# Editing a minibinder against a Streptomyces lipocalin/fatty-acid binding family protein

Target, a lipocalin/fatty-acid binding family protein from Streptomyces: MSERLFMIAGKYDLLSDPSDKFYDEFLQAAGVSEAHREAWNMIRPSMEIIRSEGDQWLIKTTSELSNEETLFTSGVETPTQFFGADTDSVFTVEGSTKIVHKFTAGGKESQIVYEFAPDGMTSTHASQGKAAVRKYKRVA

Starting minibinder: VREREREIEELRRKMLAALILFLLLFFERMYRMASNGESREDIEDAEKKFKKLFKRFKKKFKKKIEEIEEEAEREQ

Predicted structure:
């Protein structure tokens, strides 16, 4: 098992401002309701990513409002939730430092790209011509 | 003044919508924790964290309203 596969696995705490205007514009473009955006704009999620058996990955996302888990295999369509909406998601693990999450909710295609480094992770969110960047620090 | 009144009304509407969603998400979480057999201590801890979040939410919106009212007074 290469040293690079451990770059993705870890625990990550949000550094970015949860009420960032560009992130809010991404959420709006991706179809997230005003009520969800107002509820979540002060929430700081933590993500834990674990390599499971085989080529499966587990993402645990925890916050003051929710605990969510997603089990996925790279490239395989997986049902997920996006702010209360059911979505079909494809997570693709690229190399040892990147996950691309593509999904469609309400007929709108959206993408989140996670890029991992020893000190943290950066997520780039894009939908309908709007984009936002969030930064996380690695805590484990 | 009338523009400031509309801003406050809009902010209160947003606060109400978010409050309703907070309550729904919180009760859903409590239901799931109880259904999964999670400990009483963990459920009580989640409740305490929600109450603290709710206090911060109300304070944030109250502060935003006060800022709009202060700006209106300076414009008079």
């Amino acid at each position: 098992m290469s040293e690079r596969l451990f770059m993705i696995a870890g625990k990550y705490d949000l550094l970015s401002d949860p009420s960032d205007k560009f992130y809010d514009e991404f959420l709006q473009a991706a179809g997230v309701s005003e009520a969800h955006r107002e509820a979540w704009n002060m929430i700081r999620p933590s993500m834990e990513i674990i390599r499971s058996e085989g080529d499966q990955w587990l993402i645990k996302t925890t916050s003051e409002l929710s605990n969510e888990e997603t089990l996925f295999t790279s490239g395989v369509e997986t049902p997920t939730q996006f702010f209360g909406a059911d979505t079909d998601s494809v997570f693709t693990v690229e190399g040892s430092t990147k996950i691309v999450h593509k999904f469609t909710a309400g007929g709108k295609e959206s993408q989140i790209v996670y890029e991992f480094a020893p000190d943290g992770m950066t997520s780039t969110h894009a939908s309908q011509g709007k984009a936002a960047v969030r930064k996380y620090k690695r805590v484990a | 003044v009338r523009e400031r009144e509309r801003e406050i009304e809009e902010l209160r509407r947003k606060m109400l919508a978010a409050l309703i969603l907070f309550l729904l998400l919180f009760f859903e979480r409590m239901y799931r924790m109880a259904s999964n057999g999670e400990s009483r201590e963990d459920i009580e801890d989640a409740e305490k964290k929600f109450k603290k979040l709710f206090k911060r939410f109300k304070k944030k919106f109250k502060k935003k309203i006060e800022e709009i009212e202060e700006e209106a007074e300076r414009e008079q």

All structures and outcomes below were computed rather than measured.

## L25F

Leu25, on the binder's first helix, rested against the target's Trp40. Replacing it with phenylalanine made no real difference to predicted binding. The ring also reached the target's His36 and Leu65, but the starting design remained the template, the best design so far and the basis for the next mutant.

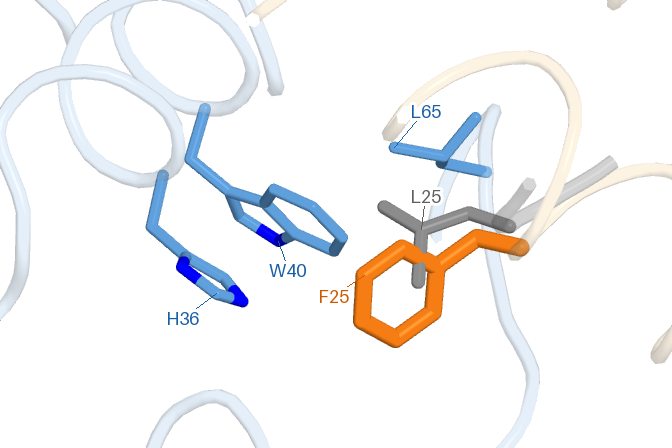
L25F beside the target's His36, Trp40 and Leu65, with the old side chain in gray, the new one in orange and target residues in blue. These views use one predicted model apiece and draw its polar contacts as dashes; the text counts only contacts that most of the models share.

## F57M

On the binder's second helix, Phe57 lay against the target's Met42. The methionine mutant came out level in the prediction and was set aside. Its pose was too uncertain to interpret.

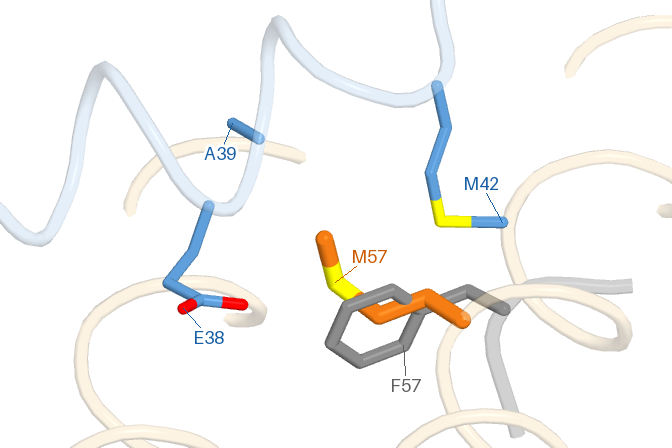
F57M with the target's Glu38, Ala39 and Met42.

## R29K

The binder's Arg29, on the first helix, hydrogen-bonded to the backbone of Glu64 in a target loop. With lysine there, the mutant was predicted to bind more tightly and became the template.

Lys29 bonded to the backbone of the target's Ser63 instead and lay along Leu65, Ser66 and Asn67, while the binder's Leu25 gained contact with Leu65. The slimmer side chain probably fitted this stretch better while still donating a hydrogen bond.

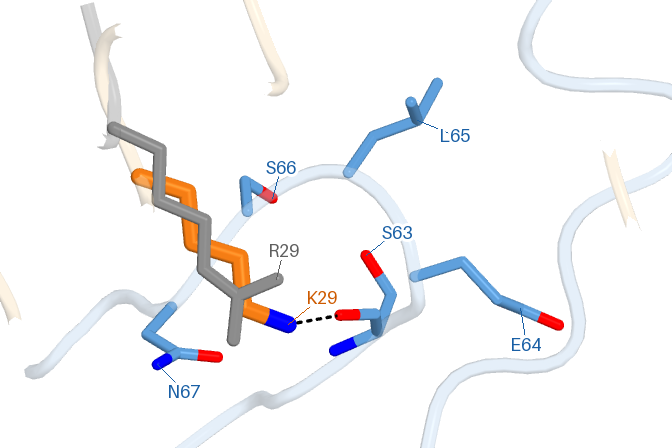
R29K with target residues Ser63 through Asn67.

## K60R

Lys60, on the binder's second helix, only grazed the target's Glu38 and Met42 in this template. The calculation was indifferent to arginine, which settled against Met42 and preserved the positive charge. Lysine stayed.

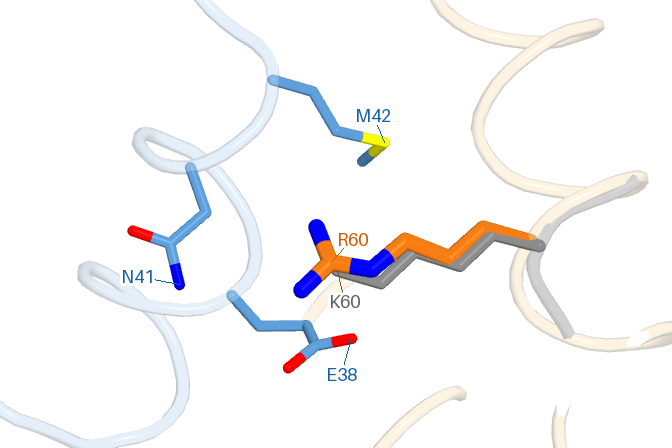
K60R near the target's Glu38, Asn41 and Met42.

## E10R

Glu10, early in the binder's first helix, had no lasting contact with the target. Reversing its charge was expected to help, and the edit was carried forward. Arg10 found no steady partner either, so contacts did not explain the gain. A positive charge may simply have suited the target's nearby glutamates better.

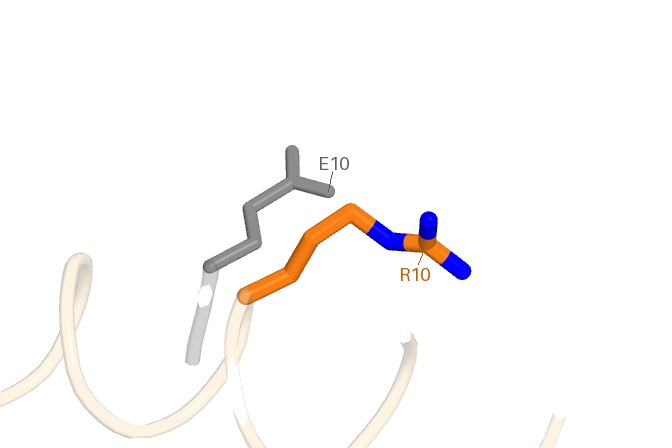
E10R, with no target residue close enough to draw.

## L25F on the updated template

The binder's Leu25 now touched both Trp40 and Leu65 of the target. Phenylalanine again left predicted binding about the same and was not kept. The ring added the target's His36, and the binder's Ala18 met the target's Ala39, but the binder's Arg56 lost the target's Met42. Leucine apparently covered this hydrophobic patch well enough.

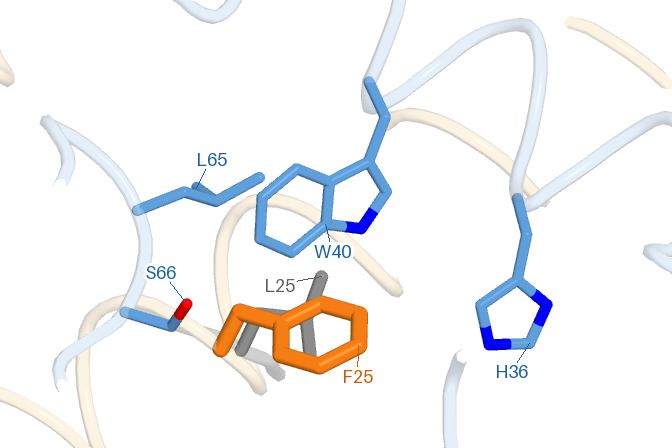
L25F among the target's His36, Trp40, Leu65 and Ser66.

## K64G

Lys64, on the binder's second helix, formed a salt bridge with the target's Glu38. Glycine was expected neither to help nor to hurt, so the template stood. The bridge vanished, while the binder's Ala18 touched the target's Ala39 and the binder's Arg56 bonded to the target's Met42 backbone. Either these compensated or the bridge contributed little.

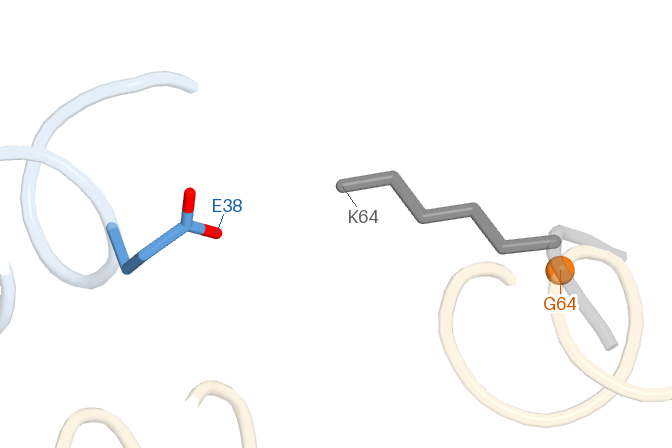
K64G and the target's Glu38.

## L21F

Leu21, on the binder's first helix, sat against Ala35 and His36 of a target helix. The phenylalanine mutant was predicted to bind more weakly and was dropped. Its ring kept only His36. The binder's Lys29 also lost the target's Leu65, and its Lys60 lost a hydrogen bond to the target's Asn41, suggesting that the bulk shifted the binder.

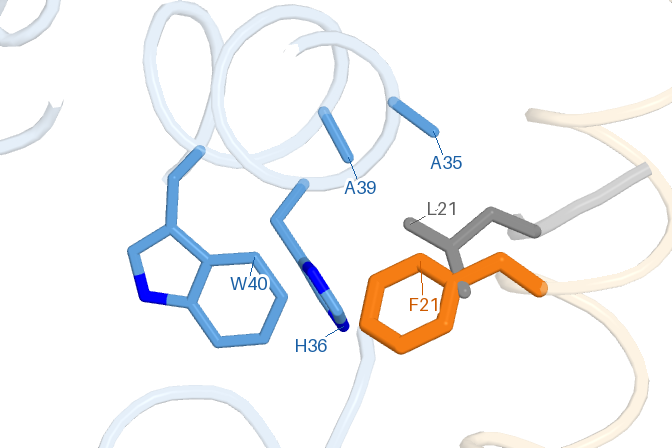
L21F against the target's Ala35, His36, Ala39 and Trp40.

## K60F

In this template, the binder's Lys60 hydrogen-bonded to the target's Asn41 and leaned on Met42. Phenylalanine was strongly disfavored by the calculation and was discarded. No reliable pose emerged, but since arginine had been tolerated, the position probably needed a flexible, positively charged hydrogen-bond donor.

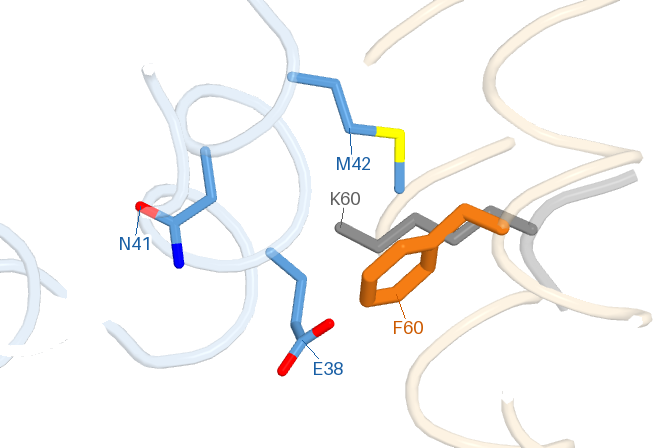
K60F near the target's Glu38, Asn41 and Met42.

## R56Y

Arg56, on the binder's second helix, lay against the target's Met42. A tyrosine mutant came out behind in the prediction, so arginine stayed. Tyr56 still touched Met42, but the binder's Lys29 and Leu53 both lost the target's Leu65, and its Lys64 lost the bridge to the target's Glu38. The rigid ring may have unsettled the wider interface.

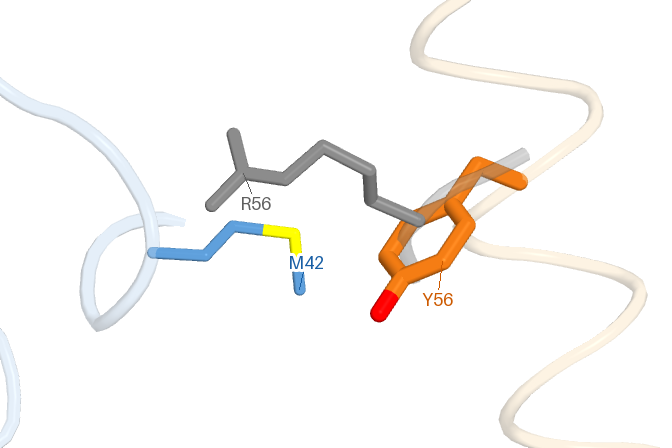
R56Y beside the target's Met42.

## K14L

Lys14, on the binder's first helix, packed against the target's Glu34 and formed a salt bridge with it. The leucine mutant was expected to be a stronger binder and took over as the template.

Leu14 nestled against the target's Glu34, Ala35 and Glu38. The binder's Arg10 now bridged to Glu34, and its Ala18 touched the target's Ala39. Leucine probably improved the packing, since even glutamates offer nonpolar carbons, while the earlier E10R edit supplied a replacement charge partner.

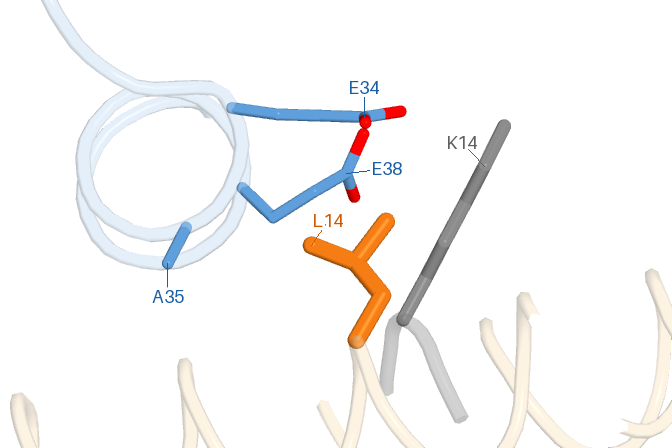
K14L with the target's Glu34, Ala35 and Glu38.

## F57N

The binder's Phe57 was only brushing the target's Glu38 and Met42. Asparagine there was expected to hurt and was not adopted. It brushed the same residues, so contacts did not account for the loss. Given that methionine had been neutral, hydrophobic bulk may have mattered, or asparagine may have weakened the helix.

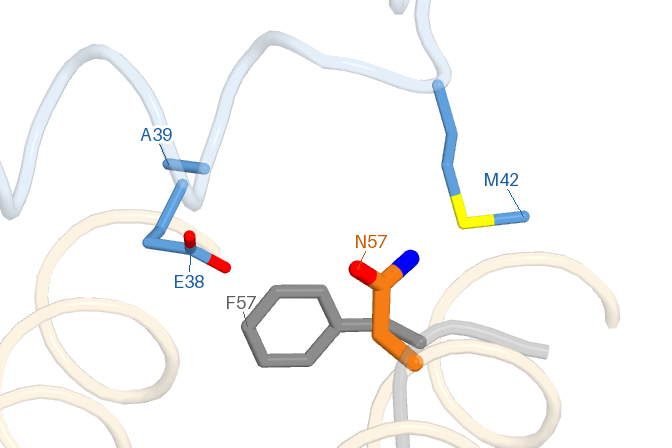
F57N with the target's Glu38, Ala39 and Met42.

## R32K

Arg32, on the binder's first helix, had no consistent target partner. Lysine gave an essentially unchanged prediction, and the template stood. It barely reached the target's Asn67 and Glu68, as might be expected of a peripheral position.

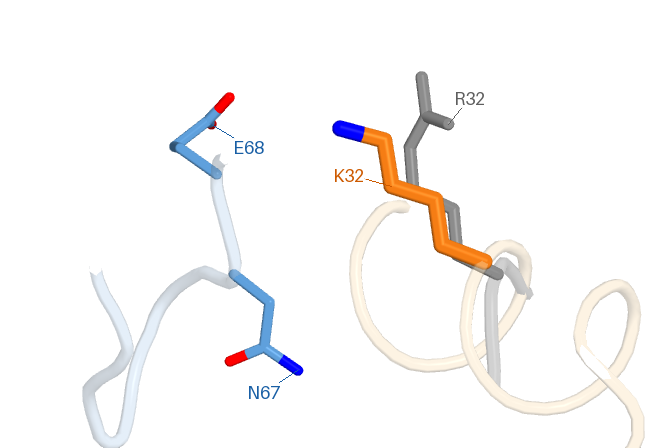
R32K near the target's Asn67 and Glu68.

## K29L

The binder's Lys29 hydrogen-bonded to the backbone of the target's Ser63 and lay along Ser66 and Asn67. With leucine, the mutant was predicted to bind far more weakly and was abandoned. Its pose was uncertain. Unlike lysine and arginine, leucine has no side-chain donor for a backbone carbonyl, which may explain the drop.

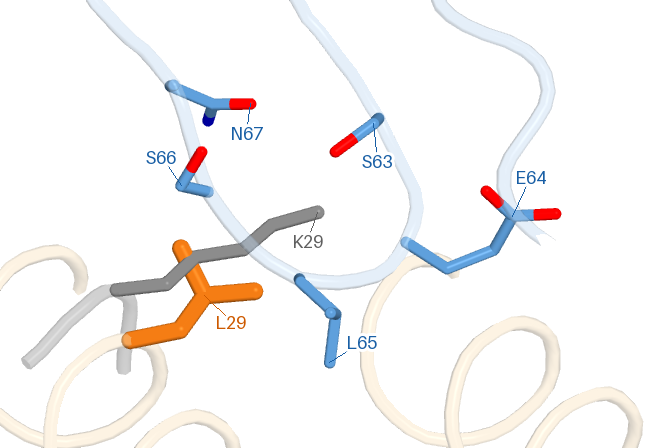
K29L laid onto the template's pose, with target residues Ser63 through Asn67.

## L14F

The binder's Leu14 sat against the target's Glu34, Ala35 and Glu38. Enlarging it to phenylalanine put the mutant far behind in the prediction, and leucine was retained.

The ring touched the same residues, and the binder's Arg56 gained a bond to the target's Met42 backbone. However, the binder's Arg10 lost its bridge to Glu34, and its Ala18 lost the target's Glu38 and Ala39. The ring probably propped the helices apart.

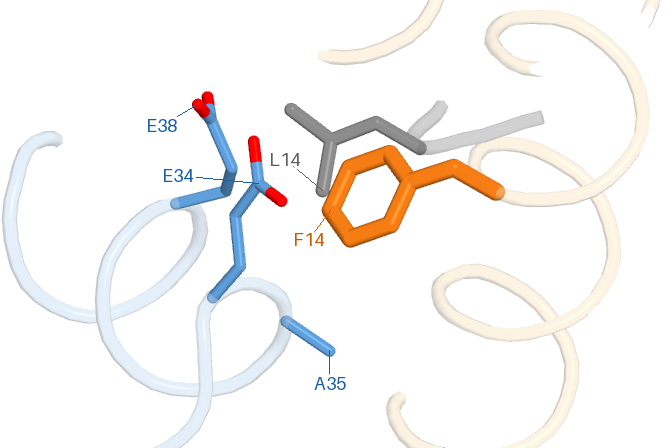
L14F with the target's Glu34, Ala35 and Glu38.

## L53N

Leu53, on the binder's second helix, contacted the target's loop residues Ile43 and Leu65. Asparagine was disfavored by the calculation and went no further. It touched the target's Glu64 instead, and the binder's Ala18 lost the target's Glu38. A small polar side chain likely left the hydrophobic pair poorly covered.

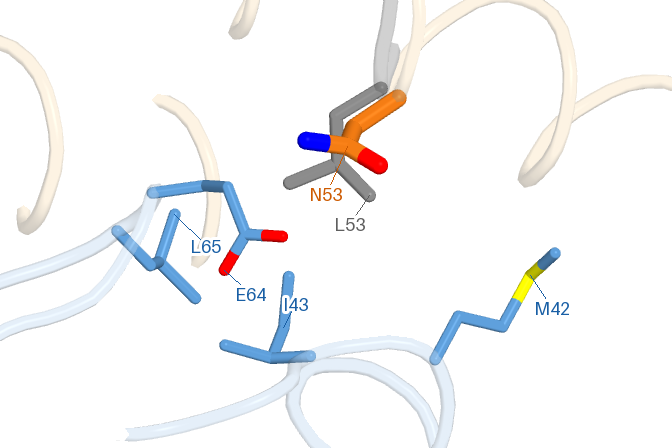
L53N among the target's Met42, Ile43, Glu64 and Leu65.

## F22M

Phe22, on the binder's first helix, packed against the target's Ala39 and Leu65. The methionine mutant came out ahead in the prediction and became the template. Met22 had the same partners, so contacts alone did not explain the gain, though a flexible chain may have fitted between them more easily.

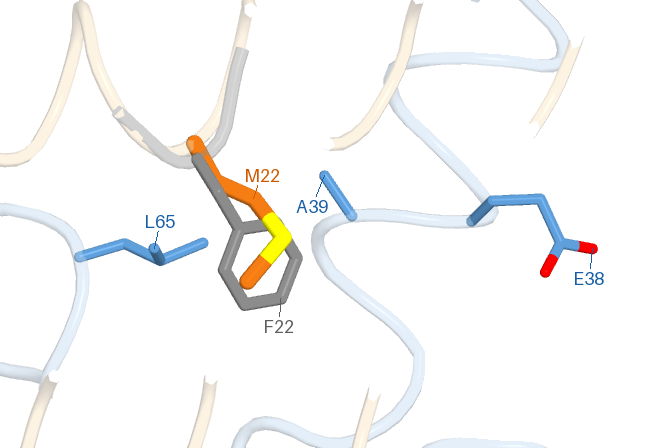
F22M with the target's Glu38, Ala39 and Leu65.

## The final design and what the target wants

The best design combined E10R, K14L, F22M and R29K. It had a confidently modelled interface and was predicted to bind far more tightly than the start.

Final sequence: VREREREIERLRRLMLAALILMLLLFFEKMYRMASNGESREDIEDAEKKFKKLFKRFKKKFKKKIEEIEEEAEREQ

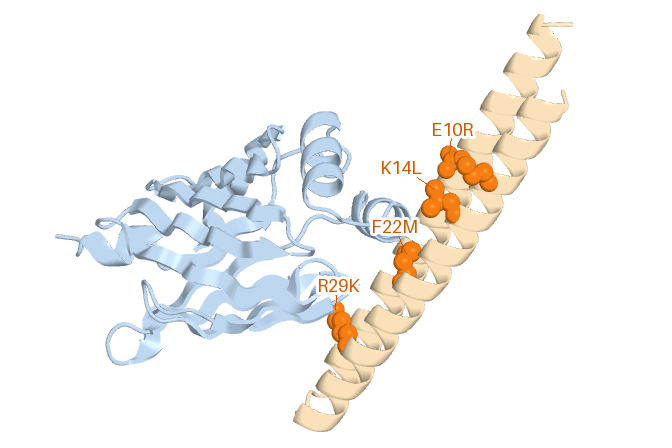
The final complex, with the target in pale blue, the binder in pale orange and the changed side chains as orange spheres.

The predictions favored nonaromatic hydrophobic side chains along much of the binder's first helix: Leu14 against the target's Glu34, Ala35 and Glu38, Leu21 against His36, and Met22 against Ala39 and Leu65. At binder position 25, facing the target's Trp40 and Leu65, leucine and phenylalanine served equally. On the second helix, Leu53 and the untested Phe50 also covered the target's Leu65, while position 57 accepted phenylalanine or methionine near the target's Met42.

Around this core, the calculations favored positive side chains. The binder's Arg10 paired with the target's Glu34, its Lys29 bonded to the target's Ser63 backbone, and its Arg56 lay on the target's Met42. Lys60 of the binder engaged the target's Glu38, Asn41 and Met42, and arginine was tolerated there. The salt bridge from the binder's Lys64 appeared dispensable.

The predictions argued against aromatic rings at binder positions 14, 21, 56 and 60, asparagine at 53 and 57, and leucine at 29.